Engineer: The target is the chemotaxis protein CheY from Campylobacterales: MRILIADDEKELLELLRMSLEDEWIVDTASDVEEAKGHLDAFHYAVVILDRTFHGMDRVKELIAYAKAKNAGTAVLVLSALGGVDDKVEGFGFGADDYLEKPFDIKELRARIVALSRRFGIRRFMIEGIEIDPESESLTRGGEPIVLSKNEHALFFYLLSKAPQIVAREEILDALYDNPQNITSNAIDELVARIRKKLDPKVIKTVKTRGYVIENRL

The starting design is a 63-residue minibinder: MSKEEIRELAREHFNAFVRVFQIILELAKKYPGLSDEELEAIKRRMKKIDFLKAKRLLEIAKQ

Folding the sequences together gives this model.
């Protein structure tokens, strides 16, 4: 999964990134345009947004921008210590959860996990393909795309691991009861058929390592 | 102490540092009694010494 953290305190961003990067791919933004650039390029499971990030109007704008890019993206707002920042205002801006400062890293991790589970069942987009993770359905421009049984299993397995690279051996073990009887060429053929049905860029080949879905929009 | 206990203690200290750093930043925003120069001096002191220690603690916790 990809996480985006937007905060104008660069040293706090670095500490948070360091603490979270062992579990997730973590992108950071210290200004609004950088945050939008990230949101344009990738699907994020959770966007962590400091409430005082470049002012309240920009926070509301970024929440709306993230939600418009992908409905499967959860937004966690970090509220200021005391004062007028409260949960009611955060919900009024369309945030999915918020966390008061000072927070413990363990609590932040727990909220990221909970949000990614709750919103990971919502529809999102990869390479112009709309994905419903709950029904495991695929559409392009509202029209359903039908994958074979093995194509479907491969695509959703890679998606569940995204953006991690998945070796052919791991794919074989995940998809087949008796993988010793299946050649690695069978995986390459499935990938080729998926690319033809969906998009040539939806699955990237990483030479000598395997396959990856990078969550590009 | 076991290796696992050492990693957990290091992680707890890193988390405590991050919490204290947040408090300092929030108080500086909310209760301006310090000049900008004084605040930046405090932040630089915390960053130089405690940030390196926090990074080392996190590295220990990941082992």
């Amino acid at each position: 999964m990809r996480i985006l953290i937007a905060d104008d305190e660069k040293e706090l961003l670095e500490l948070l990134r360091m603490s979270l990067e062992d579990e997730w791919i973590v992108d950071t933004a210290s200004d609004v345009e950088e945050a939008k650039g990230h949101l344009d390029a990738f699907h994020y499971a959770v966007v962590i947004l400091d409430r005082t990030f470049h002012g309240m109007d920009r926070v509301k704008e970024l929440i709306a921008y993230a939600k418009a890019k992908n409905a499967g993206t959860a937004v966690l707002v970090l509220s200021a210590l005391g004062g007028v920042d409260d949960k009611v205002e955060g919900f009024g801006f369309g945030a999915d959860d918020y966390l008061e400062k000072p927070f413990d890293i363990k609590e932040l991790r727990a909220r990221i996990v909970a949000l990614s589970r709750r919103f990971g069942i919502r529809r999102f987009m990869i390479e112009g393909i709309e994905i419903d993770p709950e029904s495991e359905s695929l559409t392009r421009g509202g029209e359903p795309i039908v994958l074979s049984k093995n194509e479907h299993a491969l695509f959703f397995y890679l998606l569940s691991k995204a953006p991690q690279i998945v070796a052919r051996e791991e794919i074989l073990d995940a998809l087949y009861d008796n993988p010793q009887n299946i050649t690695s060429n069978a995986i390459d053929e499935l990938v080729a058929r998926i690319r033809k049905k969906l998009d040539p860029k939806v699955i990237k080949t990483v030479k000598t390592r395997g396959y990856v879905i990078e969550n590009r929009l | 102490m076991s290796k696992e206990e050492i990693r957990e203690l290091a992680r707890e200290h890193f988390n405590a540092f991050v919490r204290v750093f947040q408090i300092i930043l929030e108080l500086a925003k909310k209760y301006p009694g310090l000049s900008d120069e004084e605040l930046e001096a405090i932040k630089r002191r915390m960053k130089k010494i405690d940030f390196l220690k926090a990074k080392r603690l996190l590295e220990i916790a990941k082992q």

How does it sit?

Analyst: Every structure and binding outcome here is computed, not measured. The binder's first helix lays Phe14, Phe17, Val18 and Phe21 across a hydrophobic patch that includes target Leu12, Leu15 and Ile105. Its second helix runs from target Glu9 past Met18 to Asp22, a largely acidic stretch.

Engineer: Sort the binder swap leucine 58 to tyrosine: stronger, weaker or no change?

Analyst: No real change is predicted. Leu58 rests on target Met18, whereas the tyrosine only grazes target Asp22, and binder Lys62 loses its hydrogen bond to the Met18 backbone. These losses seem to cost little. The start remains the baseline, the design to beat.

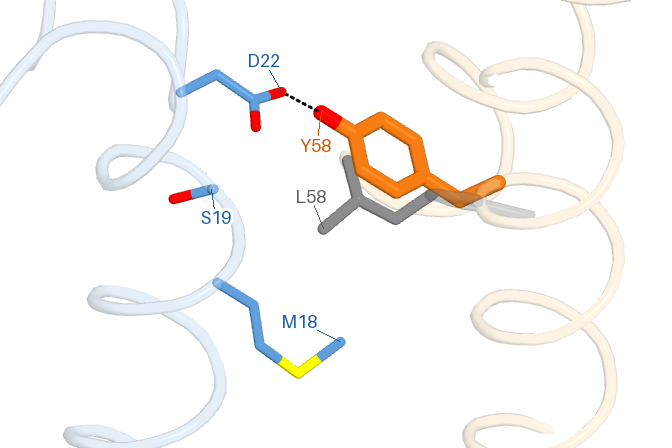
Leucine 58 to tyrosine, with the old side chain gray, the new one orange, and target Met18, Ser19 and Asp22 blue. These views use one predicted model apiece and draw its polar contacts as dashes; the text follows the consensus of the predictions, so the two can differ.

Engineer: Might the lysine 55 to asparagine mutant bind more poorly?

Analyst: No; predicted binding is similar. The shorter side chain nearly lets go of target Met18, which suggests that this contact matters little in the starting pose.

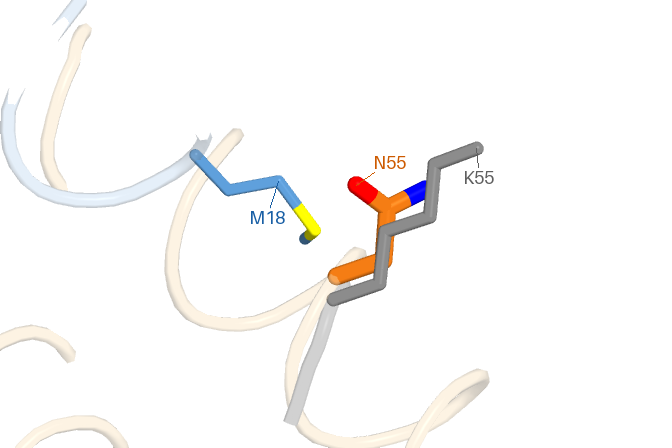
Lysine 55 to asparagine, beside target Met18.

Engineer: How does binding shift, if at all, with asparagine 15 to tyrosine, arginine 19 to isoleucine and lysine 47 to histidine?

Analyst: It isn't expected to shift much. Tyr15 keeps target Ile105 and adds Lys106, Ile19 trades a hydrogen bond to the backbone of target Pro102 for contact with Asp104, and His47 stays against target Glu11. Gains and losses may cancel.

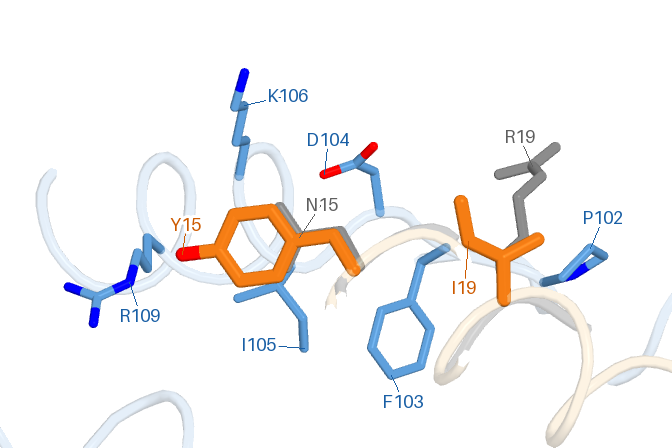
Asparagine 15 to tyrosine and arginine 19 to isoleucine, with target Pro102, Asp104, Ile105 and Lys106.

Engineer: How would lysine 47 to arginine change engagement with the target?

Analyst: It leaves modelled engagement about the same. Arginine keeps the charge but loses contact with target Glu11, so that contact looks dispensable. The baseline is still the start.

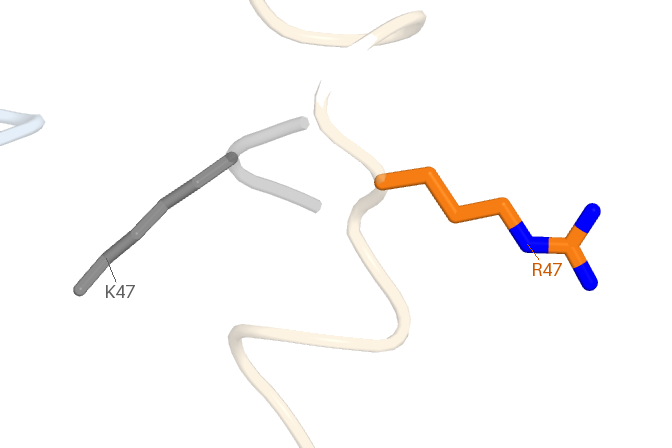
Lysine 47 to arginine, with the old binder laid onto the new pose.

Engineer: Is a mutant with isoleucine 23 to glutamate, leucine 25 to alanine and lysine 30 to arginine stronger, weaker or unchanged?

Analyst: Stronger, by prediction, and it becomes the baseline. Ile23 gives up target Pro102, Leu25 gives up target Glu9 and Leu12, and Lys30's hydrogen bond to the target Leu81 backbone disappears. None of the replacements holds a lasting contact. The binder repositions, bringing its Arg11 against target Ile105 and Lys106. That new seating may explain the gain, but no single swap can take the credit.

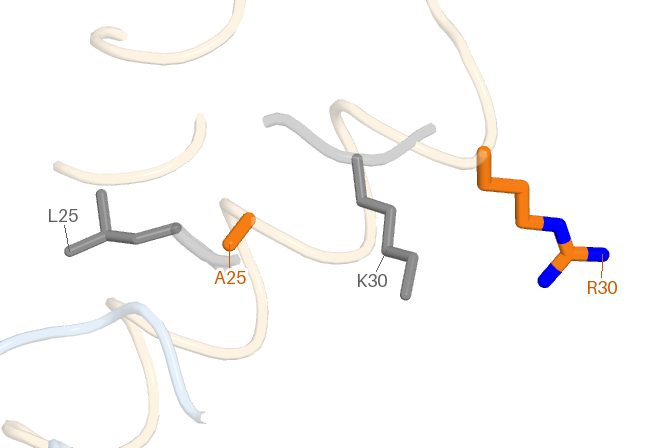
Leucine 25 to alanine and lysine 30 to arginine, with the old binder laid onto the new pose.

Engineer: Would you expect poorer binding from arginine 19 to tyrosine?

Analyst: Yes, far poorer binding is expected. The tyrosine keeps target Pro102 and adds Phe103, but the binder moves, regaining some starting contacts and pulling its Arg11 off target Ile105 and Lys106. The ring may undo the more favorable seating.

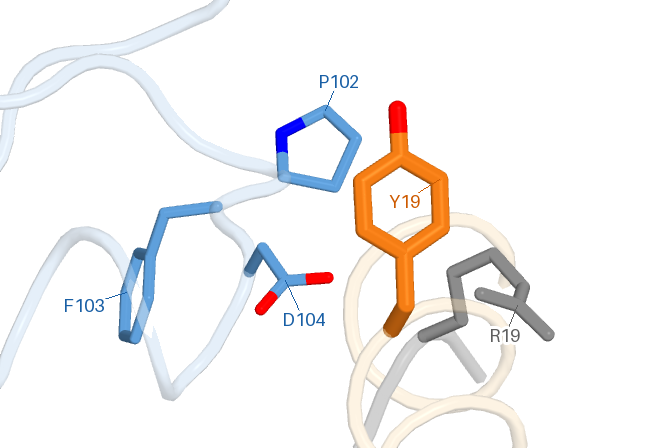
Arginine 19 to tyrosine near target Pro102, Phe103 and Asp104, with the old binder laid onto the new pose.

Engineer: Does binding shift with lysine 62 to tyrosine?

Analyst: It shifts downward in the prediction. In this baseline, Lys62 forms salt bridges with target Glu21 and Asp22 and a hydrogen bond to the Met18 backbone. Tyrosine merely leans on Asp22, so this acidic spot probably prefers a positive charge.

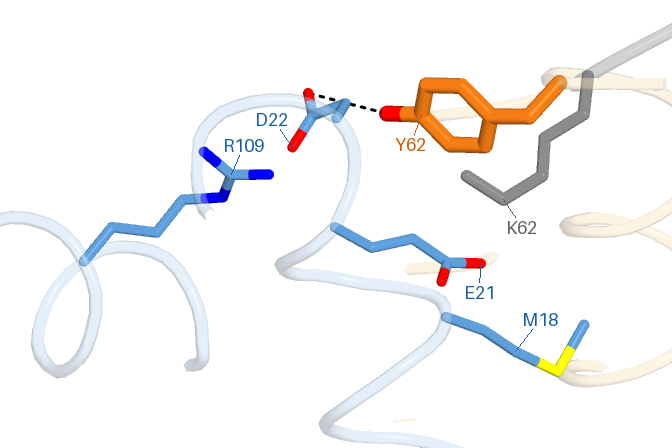
Lysine 62 to tyrosine, with target Met18, Glu21, Asp22 and Arg109.

Engineer: What would arginine 7 to phenylalanine do to engagement?

Analyst: It greatly weakens predicted engagement. Arg7 pairs with target Asp22, which an uncharged ring cannot do. That is a plausible cause, though the mutant cannot be placed reliably on the target.

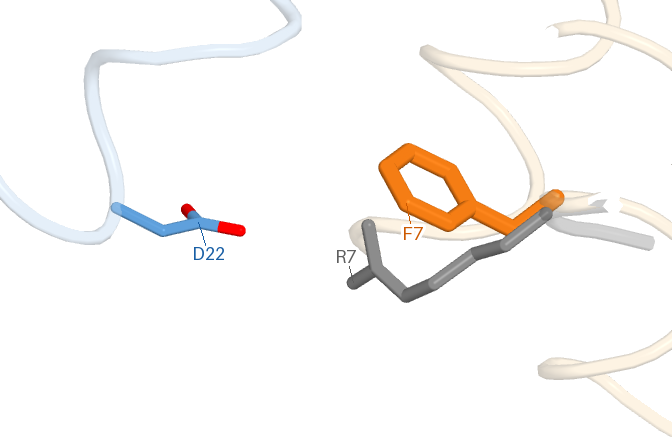
Arginine 7 to phenylalanine, laid onto the earlier pose beside target Asp22.

Engineer: Stronger, weaker or no change for lysine 43 to asparagine?

Analyst: Much weaker, as computed, with no dependable pose. Lys43 forms a salt bridge with target Glu9, and the short, neutral asparagine presumably cannot replace it in this baseline.

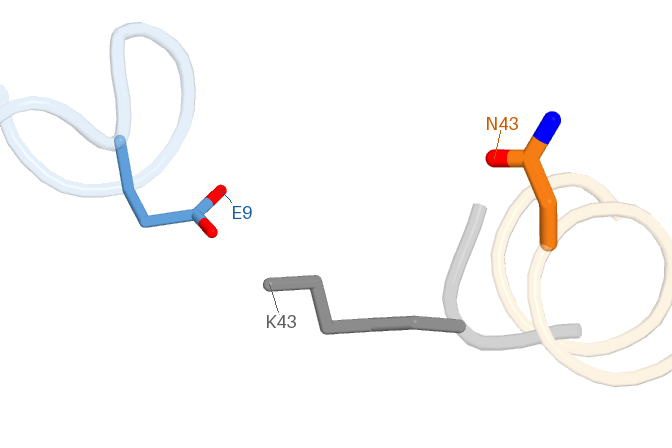
Lysine 43 to asparagine, laid onto the earlier pose beside target Glu9.

Engineer: Might lysine 55 to phenylalanine bind more poorly?

Analyst: Yes, much poorer binding is predicted, and the placement becomes uncertain. Lys55 now lies against target Met18 and forms a salt bridge with Glu14. Asparagine is tolerated in the starting design, which lacks that bridge, so either the lost charge or the ring's bulk could be responsible.

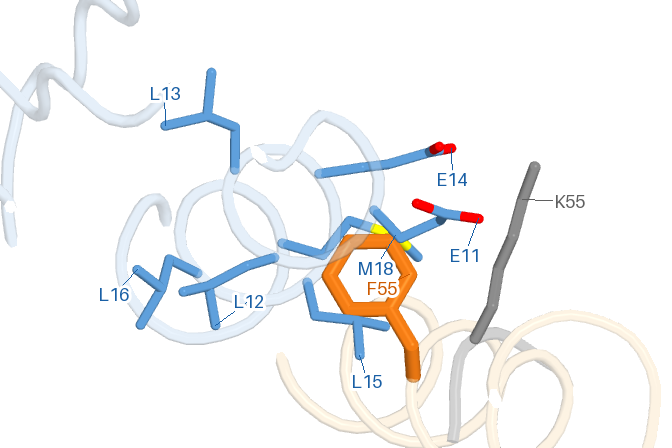
Lysine 55 to phenylalanine, laid onto the earlier pose near target Glu14, Leu15 and Met18.

Engineer: Can you tell me how binding shifts with alanine 54 to phenylalanine?

Analyst: Sharply downward, by prediction. Ala54 sits against target Leu15, probably with no room for a ring, and the mutant finds no convincing way to dock.

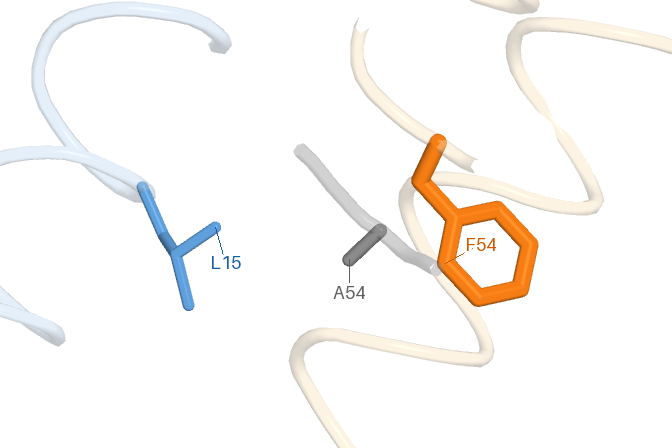
Alanine 54 to phenylalanine, beside target Leu15.

Engineer: How would arginine 11 to aspartate change engagement?

Analyst: It strengthens modelled engagement, and this mutant becomes the baseline. Arg11 holds a positive charge close to target Lys106. Aspartate keeps the contact with target Ile105 and pairs with Arg109, so repulsion likely gives way to attraction. Binder Glu8 also pairs with target Lys106, and binder Asn15 hydrogen-bonds to the Ile105 backbone. The salt bridges from binder Lys43 and Lys47 to target Glu9 and Glu11 go, so the Lys43 bridge is not always needed.

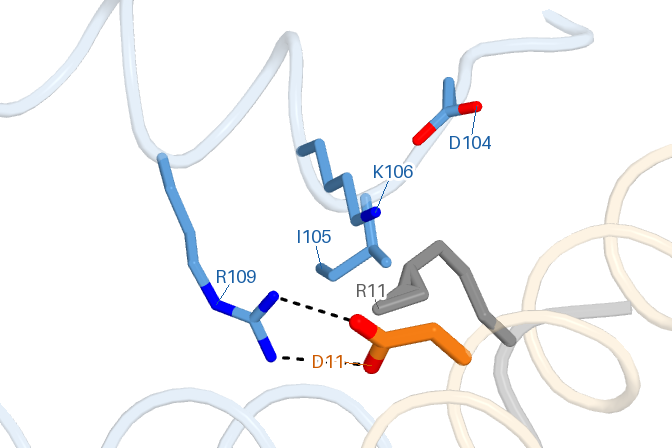
Arginine 11 to aspartate, with target Asp104, Ile105, Lys106 and Arg109.

Engineer: Sort leucine 58 to tyrosine on this baseline: stronger, weaker or no change?

Analyst: A stronger predicted binder, and the swap is kept. Like the leucine, Tyr58 touches target Met18 and Ser19, while binder Glu59 gains contact with Met18 and binder Arg7 settles against target Asp22. The same swap is neutral in the starting design, so its value seems to depend on how the binder sits.

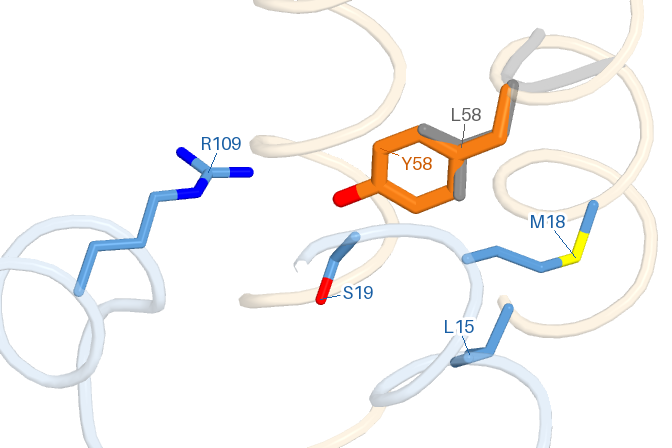
Leucine 58 to tyrosine, with target Leu15, Met18, Ser19 and Arg109.

Engineer: Might aspartate 11 to glutamine, valine 18 to phenylalanine and phenylalanine 51 to leucine together reduce binding?

Analyst: Yes, a large drop is expected, with no trustworthy pose. Glutamine removes the charge that pairs with target Arg109, Phe18 may crowd target Pro102 and Phe103, and Leu51 offers less surface to target Glu11, Glu14 and Leu15. Their effects cannot be separated.

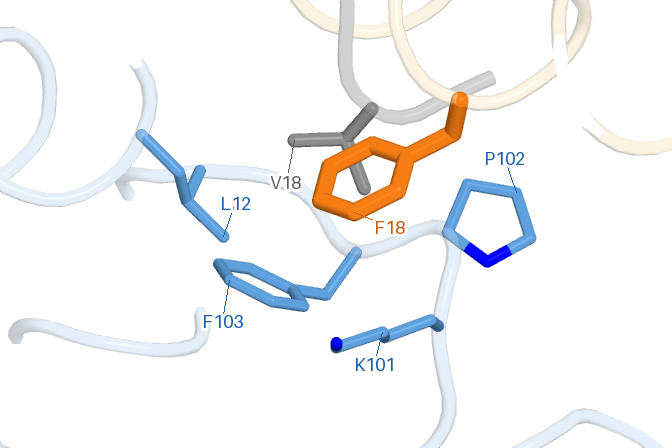
Valine 18 to phenylalanine, with target Leu12, Lys101, Pro102 and Phe103.

Engineer: Which way, if any, does binding shift with glutamate 23 back to isoleucine?

Analyst: Predicted binding hardly moves, so Glu23 stays. Neither side chain keeps in touch with the target, which suggests that Glu23 is not what sustains the earlier triple mutant's gain.

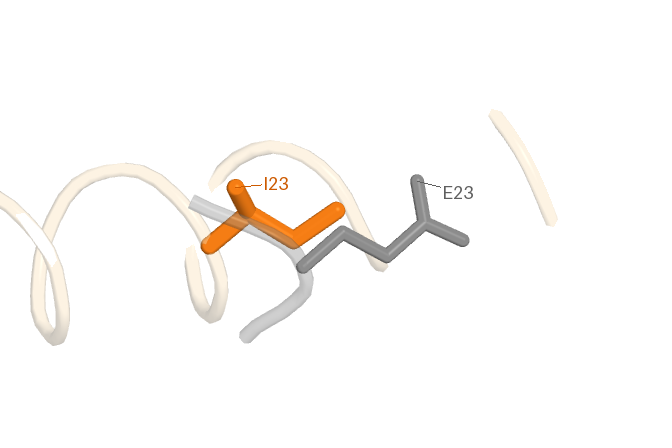
Glutamate 23 to isoleucine, with no target residue near enough to draw.

Engineer: How would valine 18 to glycine affect engagement?

Analyst: Computed engagement is about unchanged, and the baseline keeps valine. Val18 rests on target Pro102 and Phe103, while glycine only brushes Pro102, so that packing apparently adds little.

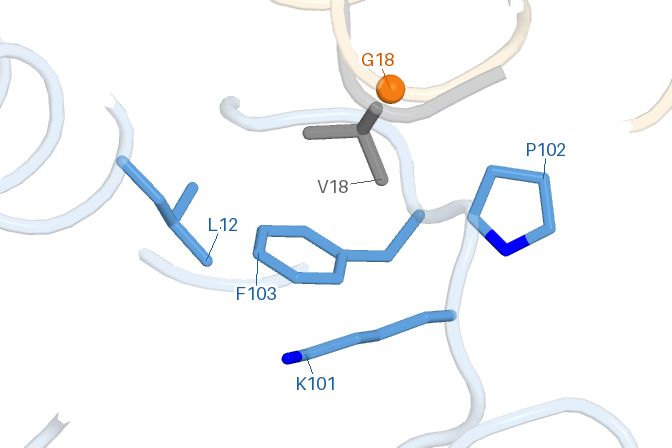
Valine 18 to glycine, with target Leu12, Lys101, Pro102 and Phe103.

Engineer: And aspartate 50 to glutamate: stronger, weaker or no change?

Analyst: Stronger in the prediction, so it is carried forward. Neither residue has a stable contact with the target, so the contacts don't explain it. Glutamate generally suits a helix better than aspartate, which might help.

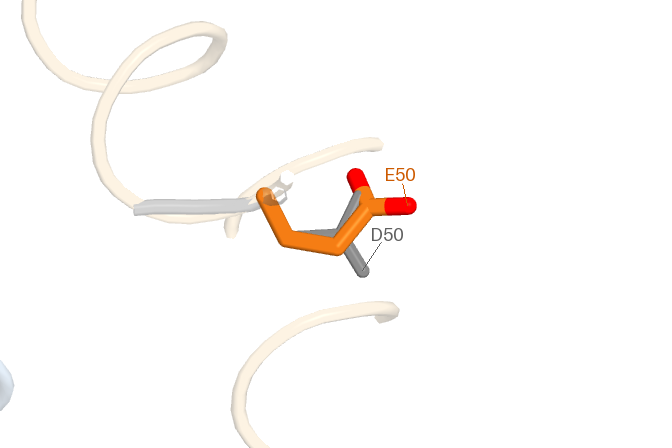
Aspartate 50 to glutamate, with no target residue near enough to draw.

Engineer: Which design comes out best overall?

Analyst: The one carrying Asp11, Glu23, Ala25, Arg30, Glu50 and Tyr58. It is predicted to bind far better than the start, with a confidently modelled interface: MSKEEIRELADEHFNAFVRVFQEIAELAKRYPGLSDEELEAIKRRMKKIEFLKAKRLYEIAKQ

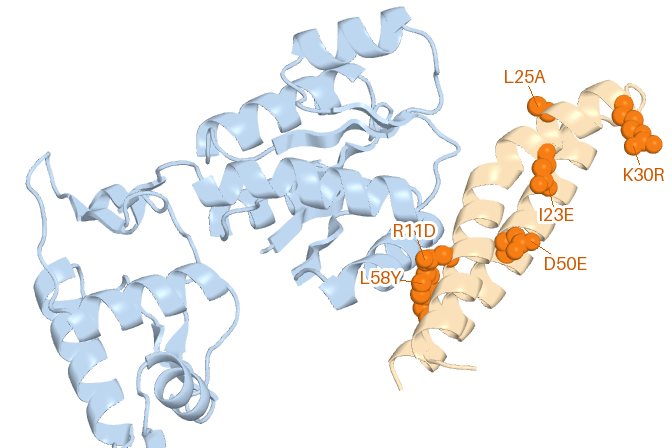
The final complex, with the target pale blue, the binder pale orange and the side chains that differ from the start as orange spheres.

Engineer: So what does this target want from a binder?

Analyst: The predictions favor a hydrophobic center edged with complementary charges. Binder Phe14, Phe17 and Phe51 cover the patch around target Leu15, though none is tested alone. Beside them, binder position 54 does best kept small, and Tyr58 suits target Met18 and Ser19 in the final pose.

Around that center, they favor positive side chains at binder positions 7, 55 and 62, facing target Glu14, Glu21, Asp22 and Glu23, and a negative one at binder position 11, facing target Arg109. Binder Lys43 is worth keeping, although its salt bridge does not persist. They disfavor aromatic rings at binder positions 7, 19, 54, 55 and 62, and a positive charge beside target Lys106 and Arg109.